Client: How does a nanobody grip a site where exposed hydrophobic side chains lie among charged ones, mostly acidic? It has to cover the greasy parts without stranding the charges. The target is a YopX family protein from Leuconostoc.

Target sequence: MREIKFRAWNSSISVLANVIEIRFNQNSILTDDSKFLWDLNKAVLEQYTGIDDRVGNAVCENDIVEIEYTAGHHEKWDMDTLARIEDYDDVDTIVRGVVHIWPSTGVIINHISSENPEQFVGDYRVPQYLHINRDCIVIGNIHENVDLLVDGTDRISPDDIGNDIHEFLHGGDK

Starting nanobody: QVQLQESGGGLVQAGGSLRLSCAASGNTKSLLWMGWYRQAPGKEREFVAAISWSGRTEYADSVKGRFTISRDNAKNTVYLQMNSLKPEDTAVYYCASLFRGYWGQGTQVTVSS

The predicted pose of the binder on its target:
């Protein structure tokens, strides 16, 4: 039986805290970081996925995790001679992404980036999403550690990440 | 394919320090997240510390501020600096790949009061 628990982000005070109570009829939340109730409509609730990472940390929605990922076999050809000049076996790399619970898909990460982006060339691309299990490590979250989501020259804001979930669920502009 | 060899364990007085080393050999390109686990007699094996290839670290709460994990990627070696040792740190310490299932044979650390 999966444990049901939440944390909440309050952007007005920049606090992430564990939820003790959700009071639906009062539209409020009691957390472990504050003696005061929060407005439920102004907090971002984040559900525990039911997964603890390899080092014992709970994995919640909007956490940033790292996993080990194996990029597939690839070959490089000299197009003038048609000779194979490189032939690479699978390459292990670390990828990171943002945790979501998708209703029909399960626990996944998206906004995936690699420590070794050069391994993803030609027809190879970093996956748009991956299912995860306990073979991950929480390294931060989108509220306190947005700098972990830099992919080359661009930074990703937490608002953009939230909108990606909306776009995925509603069929986004493709 | 990968062999992990621990060294540096031994007997030390409470409050003392030890430095453990874990040398990796074989196909070491898969050793991206490495770490230390420990097991005291009659207890389950527990996480101690981990480090990624890029140097990101994680620690169990019981060792934060006292233990420091580091690695030298050129030597394929991971280190655990253990300071302010307590008798409850007594255990067999295992070097491991976090996700690939490679384990060392373990090194005994004994902290006497």
């Amino acid at each position: 039986m999966r444990e049901i628990k939440f944390r909440a982000w309050n952007s007005s005070i920049s606090v992430l805290a564990n939820v003790i109570e959700i009071r639906f009829n009062q539209n409020s939340i009691l957390t472990d970081d504050s003696k005061f109730l929060w407005d439920l409509n102004k907090a971002v609730l984040e559900q525990y996925t039911g997964i603890d990472d390899r080092v014992g940390n709970a994995v919640c929605e909007n956490d940033i995790v790292e996993i080990e990922y194996t990029a597939g076999h690839h070959e490089k050809w000299d197009m003038d001679t048609l000779a194979r000049i490189e032939d690479y076996d699978d390459v292990d790399t670390i990828v990171r992404g943002v945790v979501h619970i998708w209703p029909s898909t399960g626990v996944i990460i998206n906004h995936i980036s690699s420590e070794n982006p050069e391994q993803f060339v030609g027809d190879y691309r970093v996956p748009q999403y991956l299912h995860i299990n306990r073979d991950c490590i929480v390294i931060g979250n989108i509220h306190e550690n947005v700098d972990l989501l830099v992919d080359g020259t661009d930074r990703i804001s937490p608002d953009d990440i939230g909108n990606d979930i909306h776009e995925f669920l509603h069929g986004g502009d493709k | 394919q990968v062999q992990l060899q621990e060294s540096g364990g031994g007997l030390v007085q409470a409050g003392g320090s030890l430095r453990l080393s874990c040398a990796a050999s074989g196909n070491t390109k898969s050793l991206l997240w490495m770490g230390w686990y420990r097991q005291a007699p009659g207890k389950e094996r527990e996480f101690v510390a981990a480090i990624s290839w890029s140097g990101r670290t994680e620690y169990a709460d019981s060792v934060k501020g006292r233990f420091t994990i580091s690695r030298d990627n050129a030597k394929n070696t991971v280190y655990l600096q253990m300071n302010s040792l307590k008798p409850e740190d007594t255990a067999v310490y295992y070097c491991a790949s976090l996700f690939r299932g490679y384990w060392g044979q373990g090194t005994q650390v004994t902290v006497s009061s």

Consultant: Every structure and outcome here is predicted, not measured. Numbering runs sequentially along each chain, with no antibody scheme. The target's strands present I94, I137 and I139 alongside acidic E66, E68 and D92, while its loops add R54, V55 and E115. The nanobody starts with all three CDRs in contact, and its framework F47 against target V55.

Client: The first round is W53I in CDR2, where the tryptophan only grazes target I94 and E115. What happens?

Consultant: Predicted affinity increases, and W53I enters the baseline. Isoleucine brushes the same residues just as lightly, so the contacts don't explain the gain. Perhaps the loop settles more easily without a large, little-used ring.

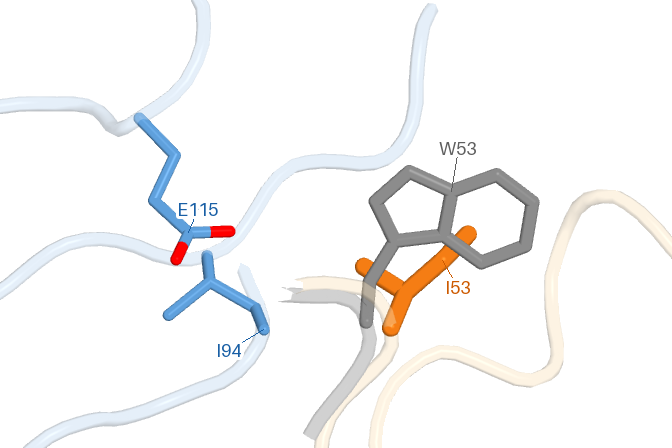
Binder W53I beside target I94 and E115, with the old side chain gray, the new one orange and target residues blue. Dashes in these pictures mark polar contacts in a single prediction; the description keeps to bonds found in a majority of the models.

Client: What about R56L in CDR2 with L98K in CDR3? Binder R56 forms salt bridges with target E66 and E115, close to the like charge of R96. Binder L98 rests against target R54 and makes a backbone hydrogen bond to it.

Consultant: That is a far poorer predicted binder, with no reliable placement on the target, so the baseline stays. Removing salt bridges or putting lysine near a target arginine could each be responsible; this round can't separate them.

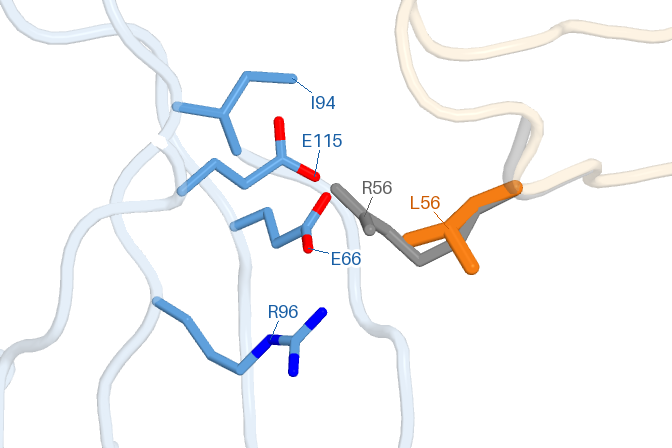
Binder R56L, laid onto the earlier design's pose, with target E66, I94, R96 and E115.

Client: Take L32R and W33Y in CDR1. The leucine lies against target E68, D92, T93 and I94. The tryptophan covers target I94 and I137, hydrogen-bonds to E66 and has a backbone hydrogen bond to E68.

Consultant: The modelled interface deteriorates sharply, and neither is kept. Arginine gains a salt bridge to target D92 and a hydrogen bond to its backbone, while tyrosine still reaches target E66, I94 and I137. Both positions lose target E68, however. A new charge pair apparently can't make up for the original fit.

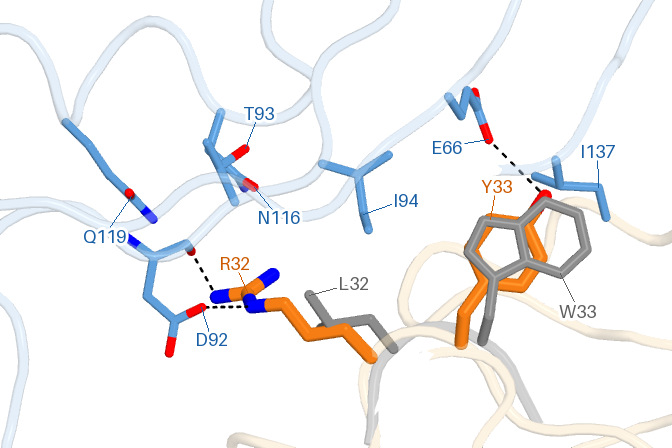
Binder L32R and W33Y with target E66, D92, T93, I94, N116, Q119 and I137.

Client: In CDR2, S54 hydrogen-bonds to target E115. How does S54K fare?

Consultant: Predicted affinity decreases, so serine stays. Lysine touches target E115 without a hydrogen bond or salt bridge, and binder L98 stops leaning on target R54. Opposite charges need suitable geometry to pair, which this longer side chain seems not to find.

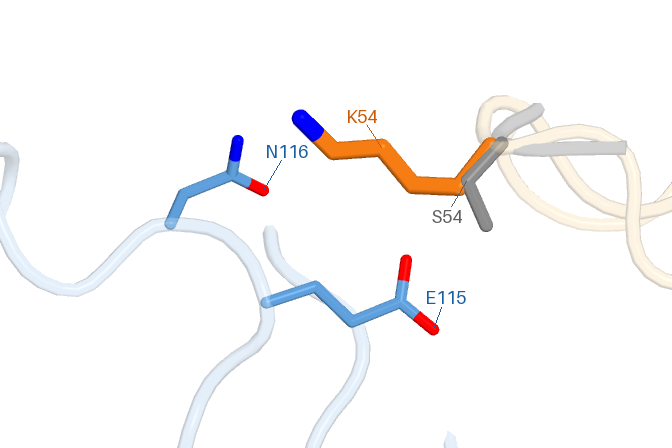
Binder S54K with target E115 and N116.

Client: And L98Q alone, replacing the CDR3 leucine that lies against target R54 and makes a backbone hydrogen bond there?

Consultant: It is predicted to destabilize the complex greatly and is dropped. No trustworthy bound arrangement emerges. Glutamine is uncharged and roughly leucine's size, which suggests that this position depends on a nonpolar side chain.

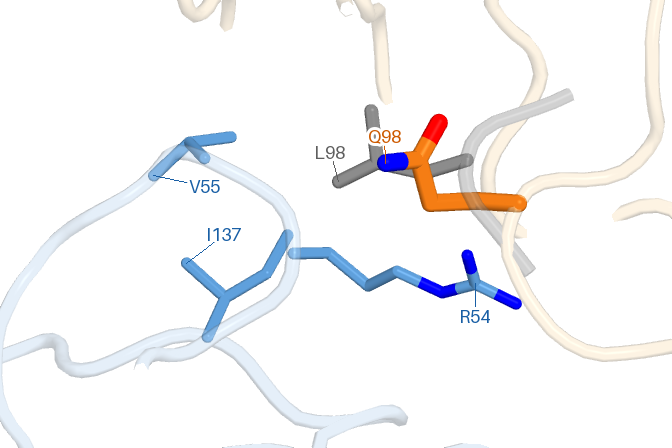
Binder L98Q with target R54, V55 and I137.

Client: CDR1's S30 makes only glancing contact with target E68 and D92. What does S30N do?

Consultant: It gives a poorer predicted binder, leaving the baseline unchanged. Asparagine presses against target D92 but gains no hydrogen bond. It may screen the carboxylate from water without offering anything in return.

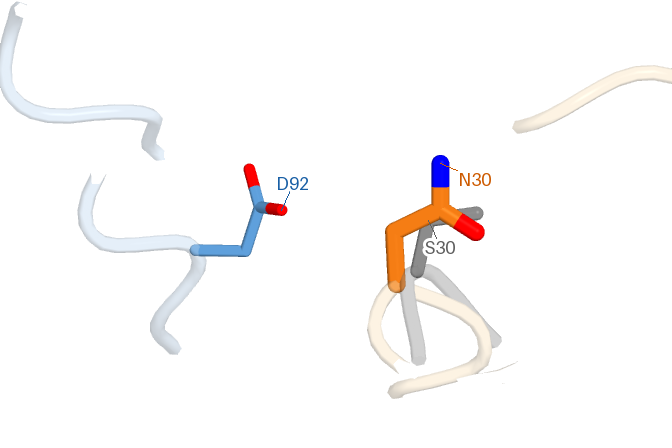
Binder S30N with target D92.

Client: Suppose the replacement is L98R, at the leucine that touches target R54 and shares a backbone hydrogen bond with it.

Consultant: Predicted affinity decreases steeply, and leucine remains. The variant has no convincing docked position to read contacts from. Repulsion from target R54 is plausible, but neutral glutamine also fares badly, so lost hydrophobic character is the simpler inference.

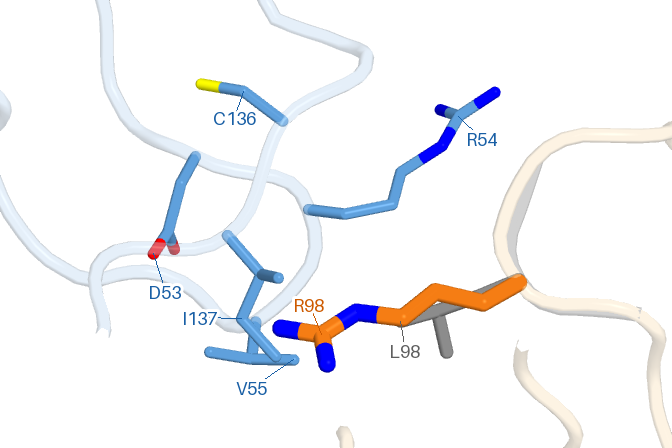
Binder L98R, laid onto the earlier design's pose, with target D53, R54, V55, C136 and I137.

Client: This round pairs L32G with R56Y. The CDR1 leucine contacts target E68 and the stretch from D92 to I94; the CDR2 arginine bridges target E66 and E115.

Consultant: The pair is predicted to destabilize the complex severely and isn't carried forward. Where it would sit is uncertain. Glycine removes a packing side chain and loosens the backbone, while tyrosine gives up a positive charge. Either might account for the loss.

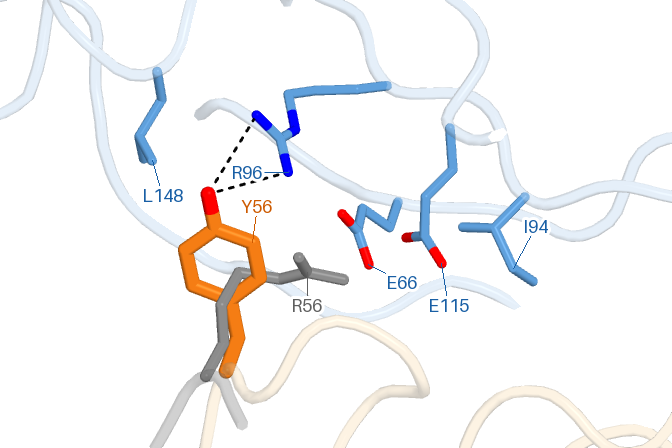
Binder R56Y with target E66, I94, R96, E115 and L148.

Client: What of S30Y, at the CDR1 serine that skims target E68 and D92?

Consultant: The modelled interface deteriorates greatly, so serine is retained. Tyrosine lies against target D92, and binder L98 loses its packing with target R54. Together with S30N, this suggests that added bulk here is costly, perhaps because it shifts how the nanobody sits.

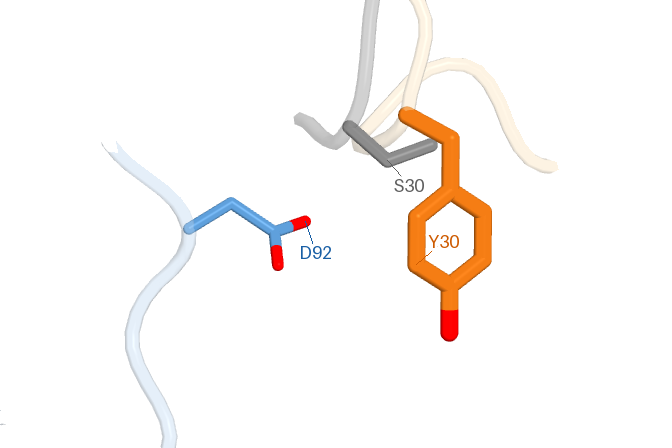
Binder S30Y with target D92.

Client: CDR2's S52 scarcely reaches target I94. How does S52N compare with the baseline?

Consultant: It is a better predicted binder, and S52N joins W53I in the baseline. Asparagine hydrogen-bonds to target E66 and settles against I94. Binder W33 also gains packing with target E66, though binder L98 loses its packing with target R54. The extra reach probably lets the amide satisfy a carboxylate bordering the hydrophobic patch.

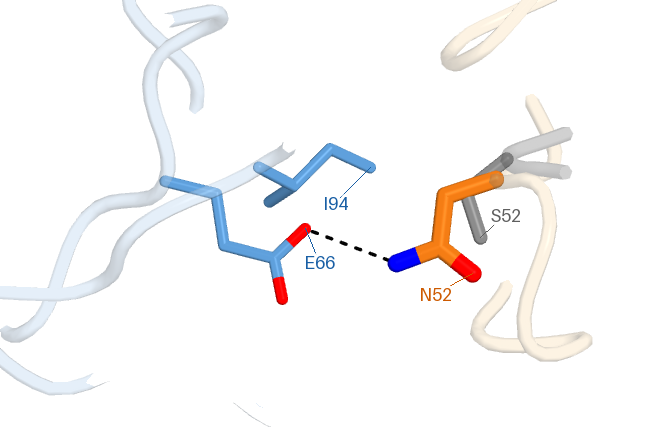
Binder S52N with target E66 and I94.

Client: Consider L32F with L98V. Binder L32 contacts target E68, D92, T93 and I94. Binder L98 now rests on target V55, keeping its backbone hydrogen bond to R54.

Consultant: Predicted affinity decreases, and both leucines stay. Phenylalanine keeps the same partners; valine touches target R54 and I137 but lacks the backbone bond. Although binder S30 gains a hydrogen bond to target D92, binder W33 loses target I94 and its backbone bond to E68, and binder E58 leaves target I137. Those scattered losses probably outweigh the gain, but neither replacement can be singled out.

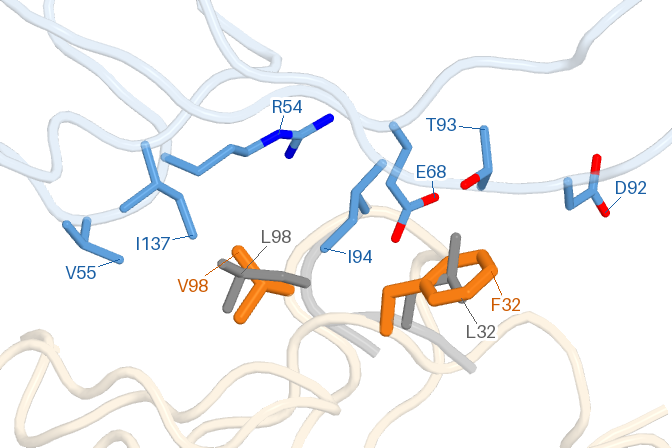
Binder L32F and L98V with target R54, V55, E68, D92, T93, I94 and I137.

Client: And L98I by itself, starting from those same contacts with target V55 and R54?

Consultant: Predicted affinity is essentially unchanged, so the baseline keeps leucine. Isoleucine preserves the backbone hydrogen bond and sits against target R54 and I137 instead of V55. A hydrophobic side chain of this size appears to matter more than its exact branching.

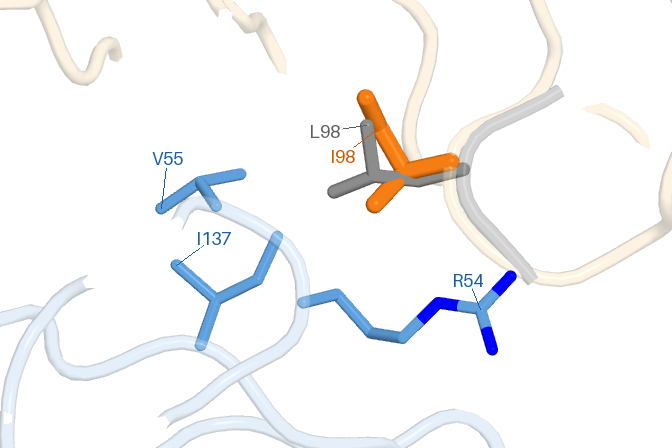
Binder L98I with target R54, V55 and I137.

Client: In the current baseline, binder R56 lies against target I139 and L148, near R96, without its earlier salt bridges. What follows from R56K?

Consultant: The modelled interface deteriorates, and arginine stays. Lysine keeps target I139 and avoids the close approach to R96, but loses L148. Since the charge is conserved, arginine's reach and broad guanidinium group likely contribute.

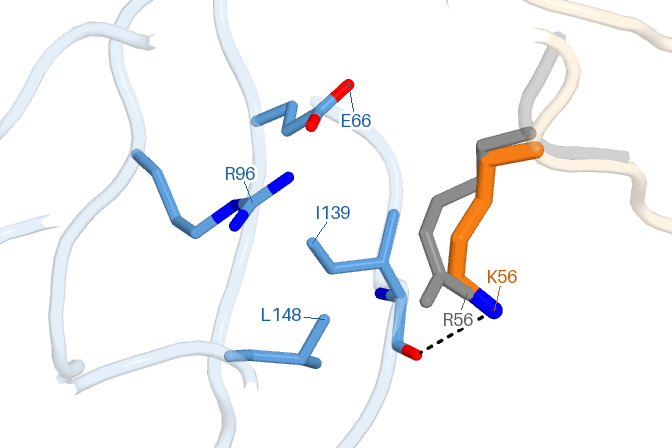
Binder R56K with target E66, R96, I139 and L148.

Client: How about N52L with F99E? The asparagine hydrogen-bonds to target E66 and touches I94. The phenylalanine, in CDR3, nestles among target R54, E68, D135, C136 and I137.

Consultant: This is a much poorer predicted binder, with no dependable binding orientation, and it is set aside. Leucine can't supply the amide's hydrogen bond, and glutamate would replace an aromatic ring with negative charge near target E68 and D135. Both are plausible causes.

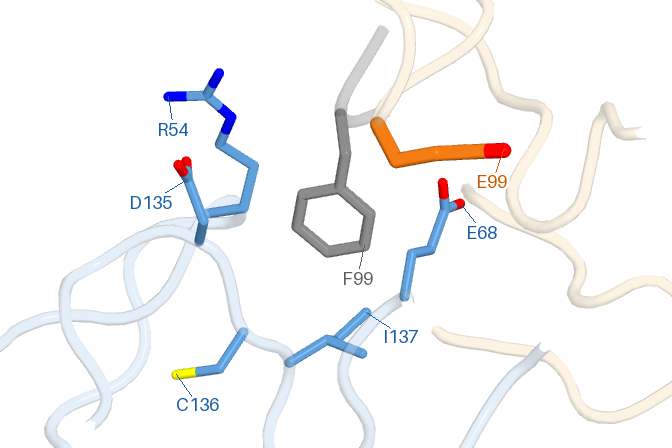
Binder F99E, laid onto the earlier design's pose, with target R54, E68, D135, C136 and I137.

Client: Take S54Y with E58V, both in CDR2. The serine hydrogen-bonds to target E115, and the glutamate lies against target I137.

Consultant: Together they are predicted to stabilize the complex, and both enter the baseline. Tyrosine spreads across target I94, E115 and N116, trading the E115 hydrogen bond for one to N116. Valine keeps the contact with target I137. The ring may offer packing that lysine couldn't, and valine may suit a hydrophobic neighbour on an acidic surface better than glutamate does, but their separate contributions are unknown.

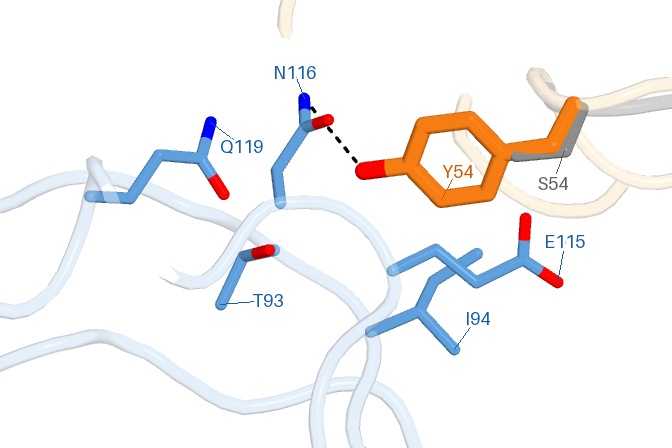
Binder S54Y with target T93, I94, E115, N116 and Q119.

Client: Which design comes out best overall?

Consultant: The one carrying S52N, W53I, S54Y and E58V. It is a far better predicted binder than the starting nanobody, and its interface is modelled with confidence.

Its sequence: QVQLQESGGGLVQAGGSLRLSCAASGNTKSLLWMGWYRQAPGKEREFVAAINIYGRTVYADSVKGRFTISRDNAKNTVYLQMNSLKPEDTAVYYCASLFRGYWGQGTQVTVSS

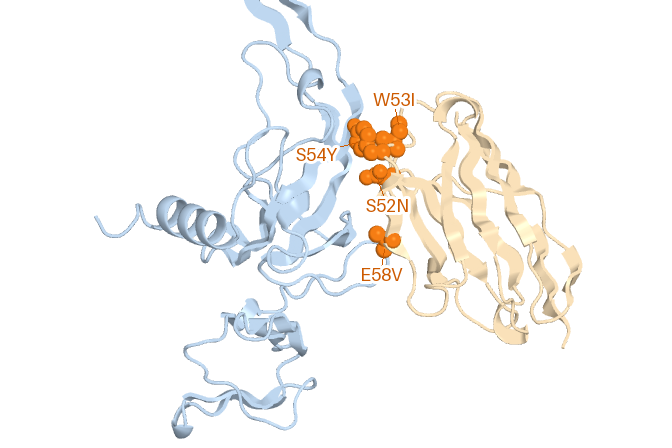
The whole final complex, with the target pale blue, the binder pale orange and side chains that differ from the start as orange spheres.

Client: So what does this target want from a binder?

Consultant: The predictions favor a hydrophobic centre with well-placed polar partners. Binder L32, W33 and F99 cover the surface around target I94 and I137, while binder F47 and L98 meet target V55. Binder W33 and N52 hydrogen-bond to target E66. Salt bridges join binder R56 to target E66 and E115, and binder R100 to target E68 and D92.

Single replacements in the binder favor leucine or isoleucine at 98, asparagine over serine at 52, isoleucine over tryptophan at 53, arginine over lysine at 56, and a small serine at 30. Its Y54 and V58 are favored as a pair. The case for its L32, W33 and F99 rests on contacts and paired replacements, and for F47 and R100 on contacts alone.

The predictions argue against polar or positively charged side chains at binder position 98, added bulk at 30 and lysine at 54. Acidic as this site is, they favor side chains that fit and hydrogen-bond over extra positive charge.